Side-chain swaps in a minibinder against a Chryseobacterium receiver domain protein

The target was a response regulator receiver domain-containing protein from the Chryseobacterium group. Its site combined a hydrophobic helical surface with neighbouring loops and a border of charged residues.

Target sequence: MAKRILIFDDDEAILDVLQLVLSGVGYDIVVSNTSNQVIKDVTDFLPDLILMDHHIPNIGGLEAVKLLREHDRFRNIPILYVSASNEIKKYKEHSGADDYIKKPFDIEYLEKKIARYLA

Starting minibinder, 86 residues: MDELEKVEEFVERAAEEAKEELKEEDPDIYERFAKDPELQNLFDKAQEYVLKELQEVMGDAETQSDLLAAKNFLRYFLDRIRLRLQ

This is the structural model for those sequences.
Amino acid sequence: MAKRILIFDDDEAILDVLQLVLSGVGYDIVVSNTSNQVIKDVTDFLPDLILMDHHIPNIGGLEAVKLLREHDRFRNIPILYVSASNEIKKYKEHSGADDYIKKPFDIEYLEKKIARYLA
Amino acid sequence: MDELEKVEEFVERAAEEAKEELKEEDPDIYERFAKDPELQNLFDKAQEYVLKELQEVMGDAETQSDLLAAKNFLRYFLDRIRLRLQ
Repeated sequence: MAKRILIFDDDEAILDVLQLVLSGVGYDIVVSNTSNQVIKDVTDFLPDLILMDHHIPNIGGLEAVKLLREHDRFRNIPILYVSASNEIKKYKEHSGADDYIKKPFDIEYLEKKIARYLA
Repeated sequence: MDELEKVEEFVERAAEEAKEELKEEDPDIYERFAKDPELQNLFDKAQEYVLKELQEVMGDAETQSDLLAAKNFLRYFLDRIRLRLQ
């Protein structure tokens, strides 16, 4: 079965682009443009990996990752934290995410990081 | 030339070079891409996205690596379109 990726980002242009790119290499993709129902979104999709944008509306990326890490069922799902900020390494550490992707990013670099955490 | 204009010109050039590369590598796939309004719109969105992200980081010290990443985003995206159309 294809690996499942849940993307939290409200930029519709990048979501459409990532859906083409990542489904093209065989992943199942679902998107959420808000962080107000993070646990429900993860429960409904059961992803193998999460891309979490720092600026996702409502509670934001930091709090969204913290909620997932506090949840017994979802605390071990790989999470890649996404931001244009030069402080992204600190954001990743504060949230508890497994790694980070600084924007703008190379698509090949993104794919390699995803594959590493889904291996 | 002001920094914003340089980034806009860079992104436009990178997008045209990626399309020229696709056309040279696979003219039949390029024609299908060029005639597909949905794929044209997706490539326009990819251009819009990288321009936005480059403009957001313009004041930072890592501009060279950011420019390369944006260029590779567009090239790699067209490669994924090529694979989808095969």

The binder approached the site mainly through helices 3 and 4. All structures and binding changes described here were computed predictions, not observations. Each round was compared with the working design, the best obtained up to that point.

Round 1. Binding was examined for K45R+D60Q, and the prediction was a gain over the starting design. On binder helix 3, Arg45 kept the lysine's contact with target Ala13 and salt bridge to Asp16, and also reached Glu12. In the binder's loop, Gln60 retained a hydrogen bond to target Asn86 and added others to the backbone of Ala84 and Asn86. Longer polar side chains may have helped, although neither swap was isolated. Both were carried forward.

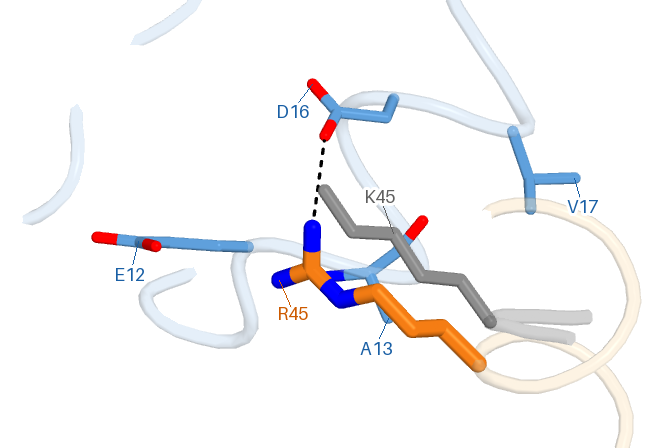
K45R near target Glu12, Ala13, Asp16 and Val17, with the old side chain gray, the new one orange and target residues blue. These views use one predicted model apiece and draw its polar contacts as dashes; the text follows the consensus of the predictions, so the two can differ.

Round 2. Following F77I+R80I, the binder was predicted to bind far more weakly. On binder helix 4, Phe77 had covered target Val17, Leu20, Val21 and Ile107, whereas Ile77 met only Val17. Binder Ile80 touched target Leu20 in place of the arginine's Val21 contact and Glu111 salt bridge. Either swap could have been responsible, and neither was kept.

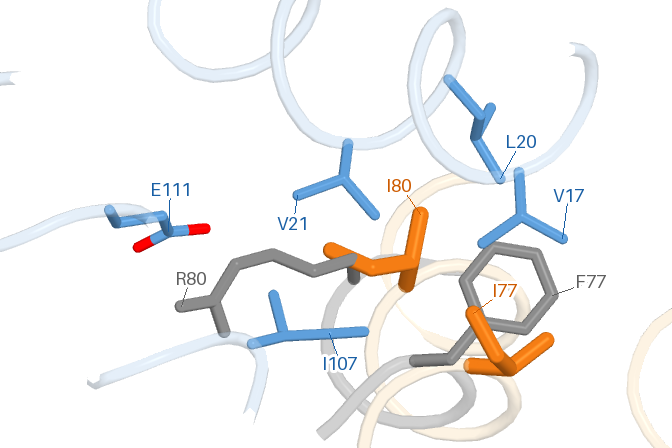
F77I+R80I beside target Val17, Leu20, Val21, Ile107 and Glu111.

Round 3. For predicted binding, V57W+A69R was detrimental. Trp57 on binder helix 3 extended the valine's contact with target Ala84 to Ser85. On helix 4, Ala69 had rested against target Phe105; Arg69 instead hydrogen-bonded to the Pro104 backbone and lay close to Lys102. Repulsion from that lysine or the tryptophan's bulk may have outweighed the new contacts. The pair was dropped.

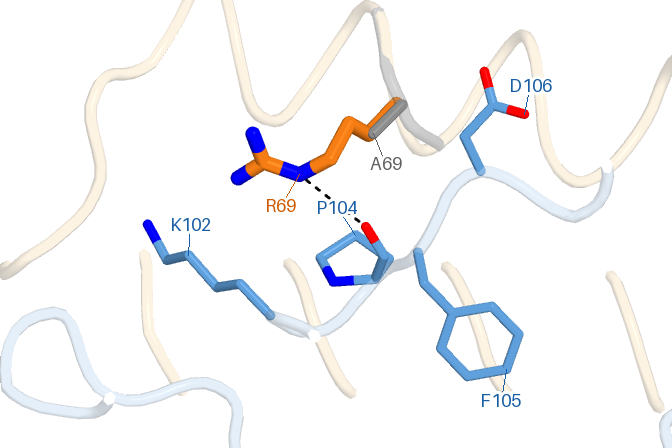
A69R with target Lys102, Pro104, Phe105 and Asp106.

Round 4. Y76Q, applied to the working design, yielded a tighter predicted binder. Tyr76 on binder helix 4 had lain against target Asp106, Ile107 and Glu108. Gln76 hydrogen-bonded to Asp106 and to the backbone of the other two, suggesting that an amide suited the exposed polar groups at the start of this target helix. The swap was retained.

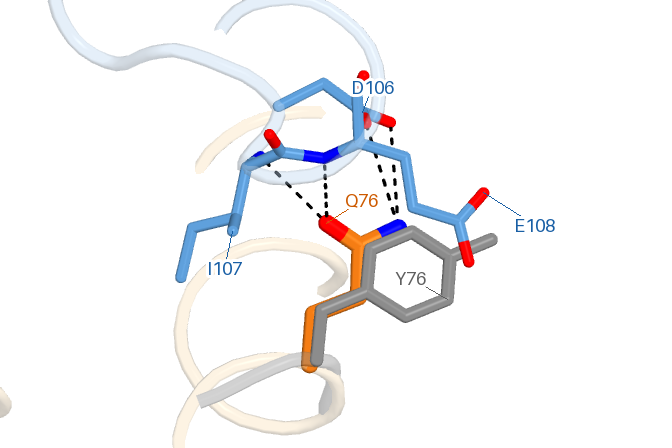
Y76Q beside target Asp106, Ile107 and Glu108.

Round 5. The R45Y variant showed a loss of computed binding relative to the working design. Binder Arg45 had formed a salt bridge with target Asp16 and a hydrogen bond to the Glu12 backbone, whereas Tyr45 merely leaned on Ala13 and Asp16. This acidic edge probably preferred a positive charge, and Arg45 stayed.

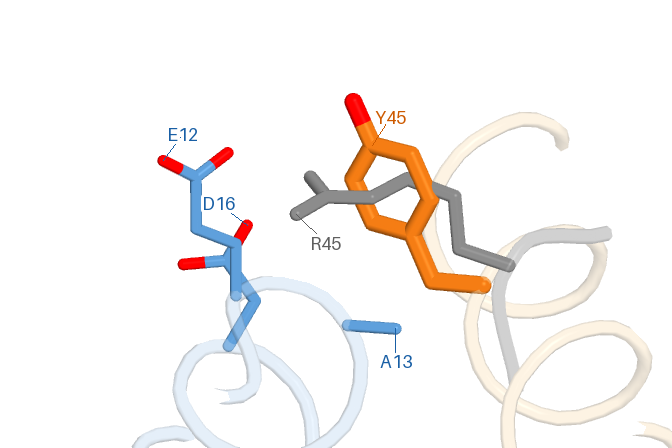
R45Y near target Glu12, Ala13 and Asp16.

Round 6. Following L54W+F77Y, modelled binding was much weaker. On binder helix 3, Trp54 pressed against target Pro104, which leucine had only grazed. Binder Tyr77 kept the phenylalanine's partners but brought a hydroxyl into a hydrophobic patch, and binder Gln60 lost its hydrogen bonds to target Ala84 and Asn86. Added bulk or misplaced polarity may have been costly. Both swaps were discarded.

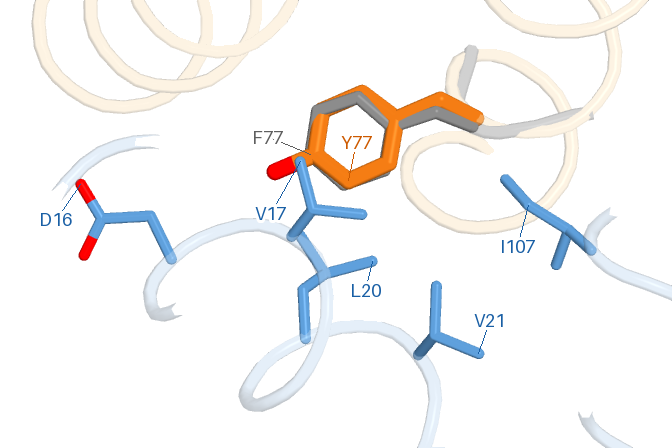
F77Y among target Val17, Leu20, Val21 and Ile107.

Round 7. For computed binding, L54M+F77W was strongly detrimental. Binder Met54 made no stable target contact, and Trp77 reached the same residues as the smaller phenylalanine. Binder Gln60 lost its bonds to the target backbone, and binder Asp66 left target Pro104. The larger ring may have shifted the binder, although its effect was not separated from that of Met54. Neither was adopted.

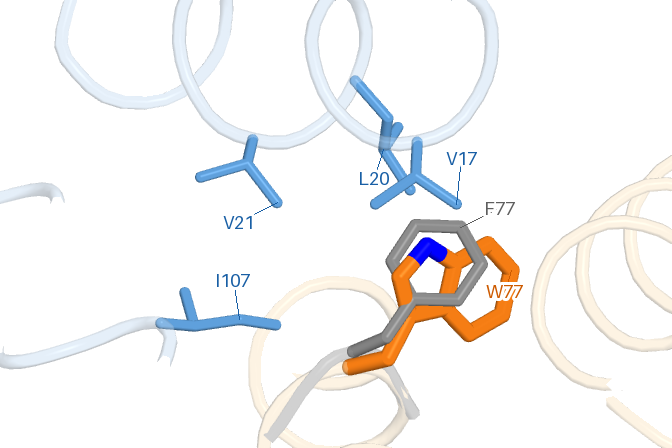
F77W against target Val17, Leu20, Val21 and Ile107.

Round 8. A61N+A69V yielded a binder predicted to be about equivalent to the working design. In the binder's loop, Ala61 had only brushed target Asn86, and Asn61 found no lasting partner. Binder Val69 touched target Pro104 and Phe105, as alanine had. Neither swap gained a partner, which may explain the parity, and both alanines remained.

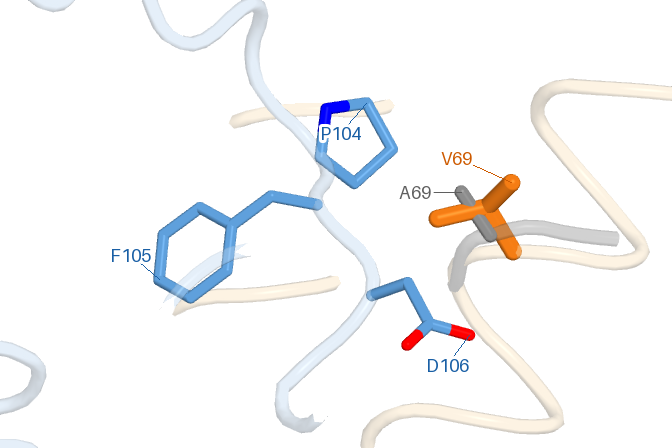
A69V near target Pro104, Phe105 and Asp106.

Round 9. Binding was examined for K52R+F73Y, and the result was a large predicted loss. Arg52 on binder helix 3 preserved the salt bridge to target Asp11. Tyr73 on helix 4 sat, like phenylalanine, among target Ile14, Val17, Phe105 and Ile107, while binder Asp66 and Ala69 lost contact with target Pro104. Burial of a hydroxyl among nonpolar residues was a plausible cause, but was not tested alone. The pair was set aside.

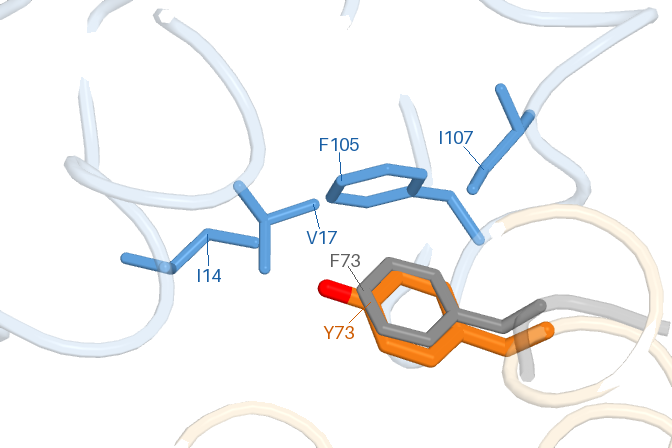
F73Y among target Ile14, Val17, Phe105 and Ile107.

Round 10. Following A70K, the binder was expected to bind far more weakly. Both side chains touched target Pro104 from binder helix 4, but with lysine, binder Asp66 lost that proline and Gln60 lost its bonds to the target backbone. A long, charged residue probably fitted poorly so close to the target loop. Ala70 was kept.

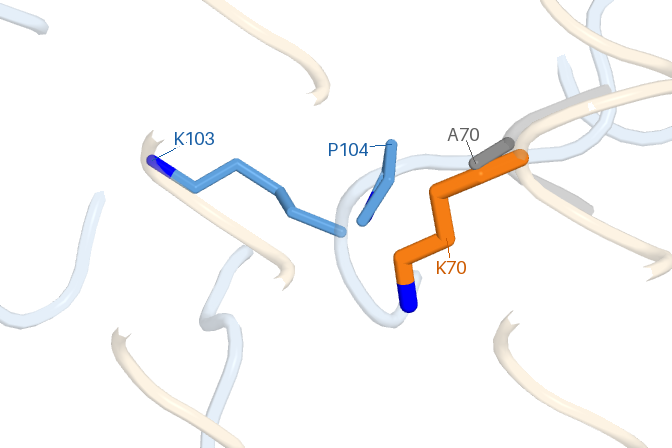
A70K beside target Lys103 and Pro104.

Round 11. For modelled binding, Q76M+I81M was highly detrimental. Binder Met76 still lay against target Ile107 and Glu108 but made none of the glutamine's hydrogen bonds. Further along helix 4, Met81 made fuller contact with target Leu20 than isoleucine had. The missing hydrogen bonds offered a likely explanation, though Met81 could also have contributed. Neither swap was carried forward.

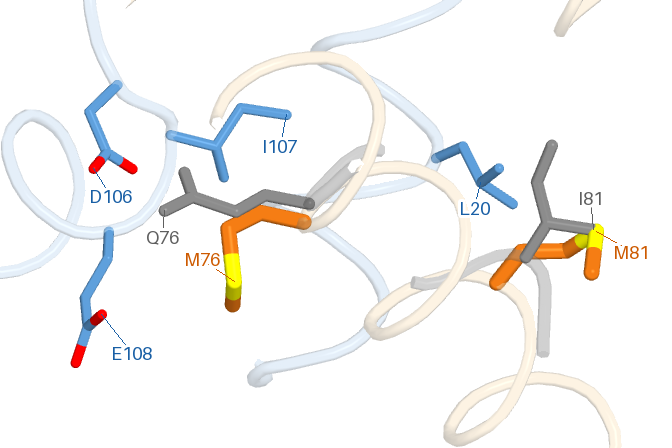
Q76M+I81M with target Leu20, Asp106, Ile107 and Glu108.

Round 12. Q76R yielded a binder with roughly the same predicted affinity as the working design. Binder Arg76 replaced the glutamine's hydrogen bonds with salt bridges to target Asp106 and Glu108, while staying against Ile107. One set of polar interactions apparently compensated for the other. Gln76 remained in place.

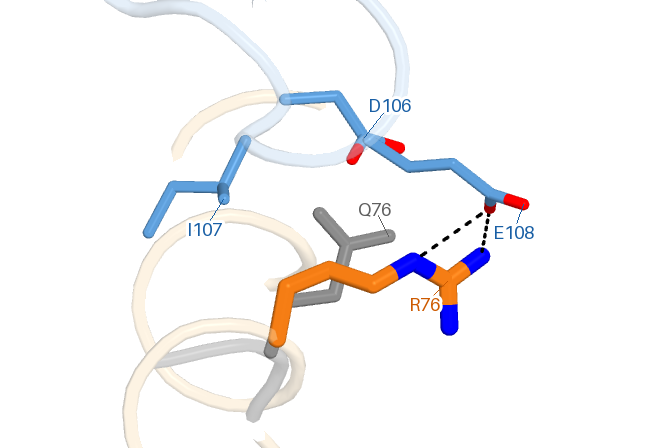
Q76R near target Asp106, Ile107 and Glu108.

Round 13. For the L42M variant, the computed result was a loss of binding. Leu42 on binder helix 3 had touched target Asp16 and Leu20, whereas Met42 met only Leu20. Binder Asp66 and Ala70 also parted from target Pro104. The branched leucine may have seated the helix better than the more flexible methionine, and it was retained.

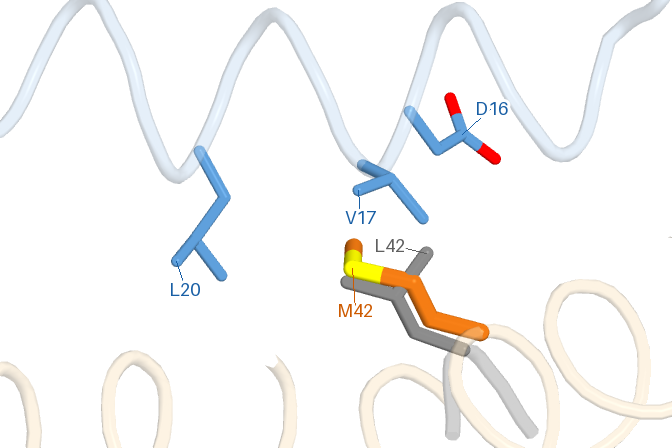
L42M beside target Asp16, Val17 and Leu20.

Round 14. Following F77L, the binder was predicted to bind more strongly. Binder Leu77 kept target Val17 but gave up the ring's contacts with Leu20, Val21 and Ile107, so its own contacts did not explain the gain. Elsewhere, binder Glu53 no longer lay near the like-charged target Asp11; a smaller hydrophobic residue may have let the helices settle more favourably. The swap entered the working design.

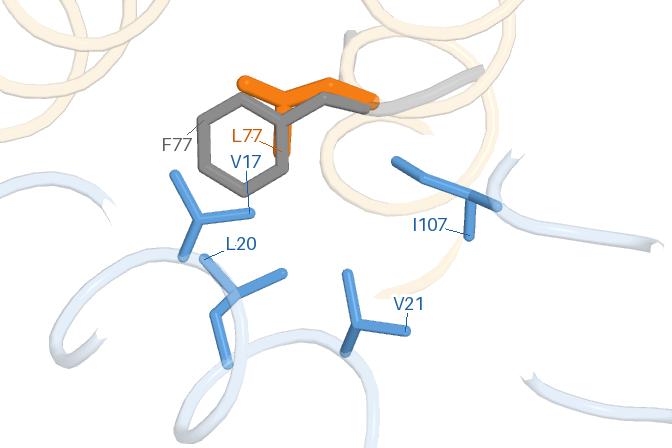
F77L with target Val17, Leu20, Val21 and Ile107.

Round 15. For predicted binding, F73I was severely detrimental. Binder Phe73 had spanned target Ile14, Val17, Phe105 and Ile107, but Ile73 reached only Phe105, and binder Glu53 again approached target Asp11. The shorter, branched side chain probably left this hydrophobic pocket underfilled. Phe73 stayed.

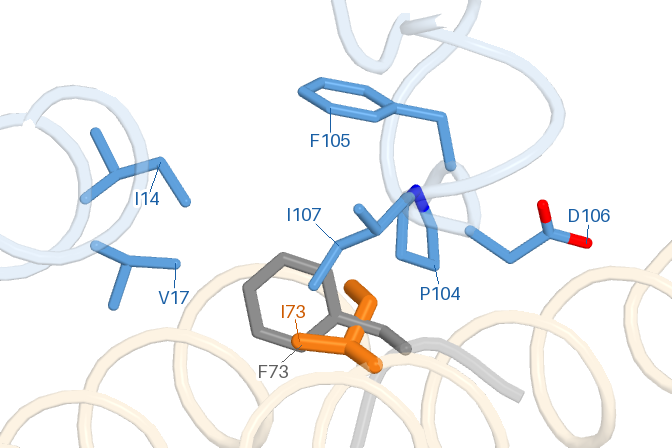
F73I among target Ile14, Val17, Phe105 and Ile107.

Round 16. L77G, applied to the working design, yielded a far looser predicted binder. Binder Gly77 lost the leucine's contact with target Val17 and scarcely reached Ile107. Removing the side chain probably left a hydrophobic gap, and glycine may also have destabilised helix 4. The swap was rejected.

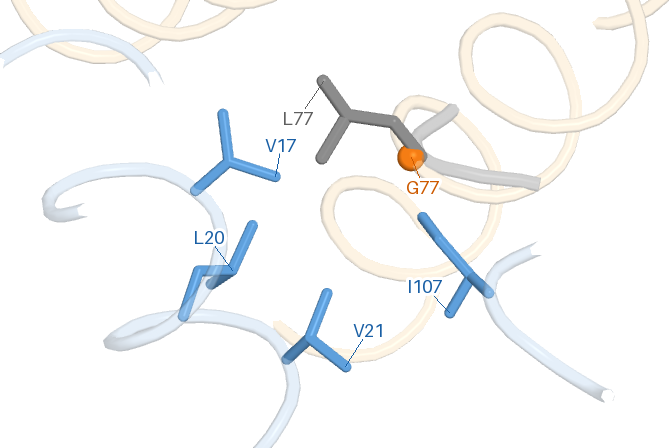
L77G near target Val17, Leu20, Val21 and Ile107.

The best design overall carried K45R+D60Q+Y76Q+F77L. It was predicted to bind far better than the starting design, with a confidently modelled interface.

Final sequence: MDELEKVEEFVERAAEEAKEELKEEDPDIYERFAKDPELQNLFDRAQEYVLKELQEVMGQAETQSDLLAAKNFLRQLLDRIRLRLQ

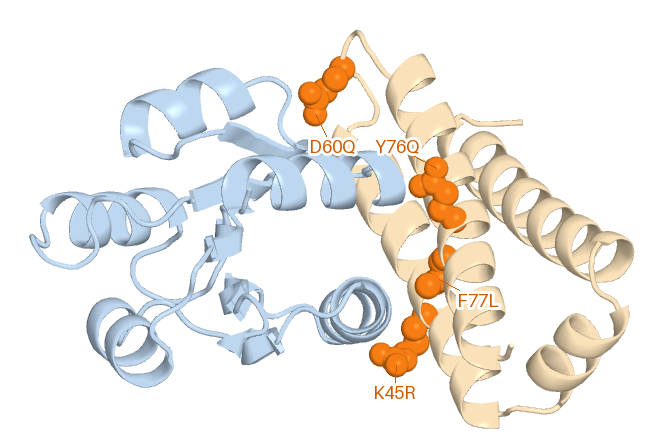
The final complex, with the target pale blue, the binder pale orange and the side chains of K45R+D60Q+Y76Q+F77L as orange spheres.

The predictions favoured a hydrophobic centre on binder helix 4: Phe73 among target Ile14, Val17, Phe105 and Ile107, a medium-sized Leu77 against target Val17, and a small Ala70 against target Pro104. On helix 3, leucine was preferred to methionine at position 42. Around this centre they favoured polar side chains, namely glutamine or arginine at binder position 76 near target Asp106, and Arg45 facing target Asp16 together with Gln60 facing target Asn86. Binder Lys52, Glu53, Asp66 and Arg80 maintained salt bridges to target Asp11, Lys103, Lys102 and Glu111, respectively, although none was tested alone.

The predictions disfavoured tyrosine at binder position 45, lysine at 70, isoleucine at 73 and glycine at 77. Tyrosine at 73, methionine at 76, and isoleucine, tyrosine or tryptophan at 77 were also suspect, but appeared only in paired swaps. Overall, matching each side chain's size and polarity to its surroundings seemed to matter more for predicted binding than touching more of the target.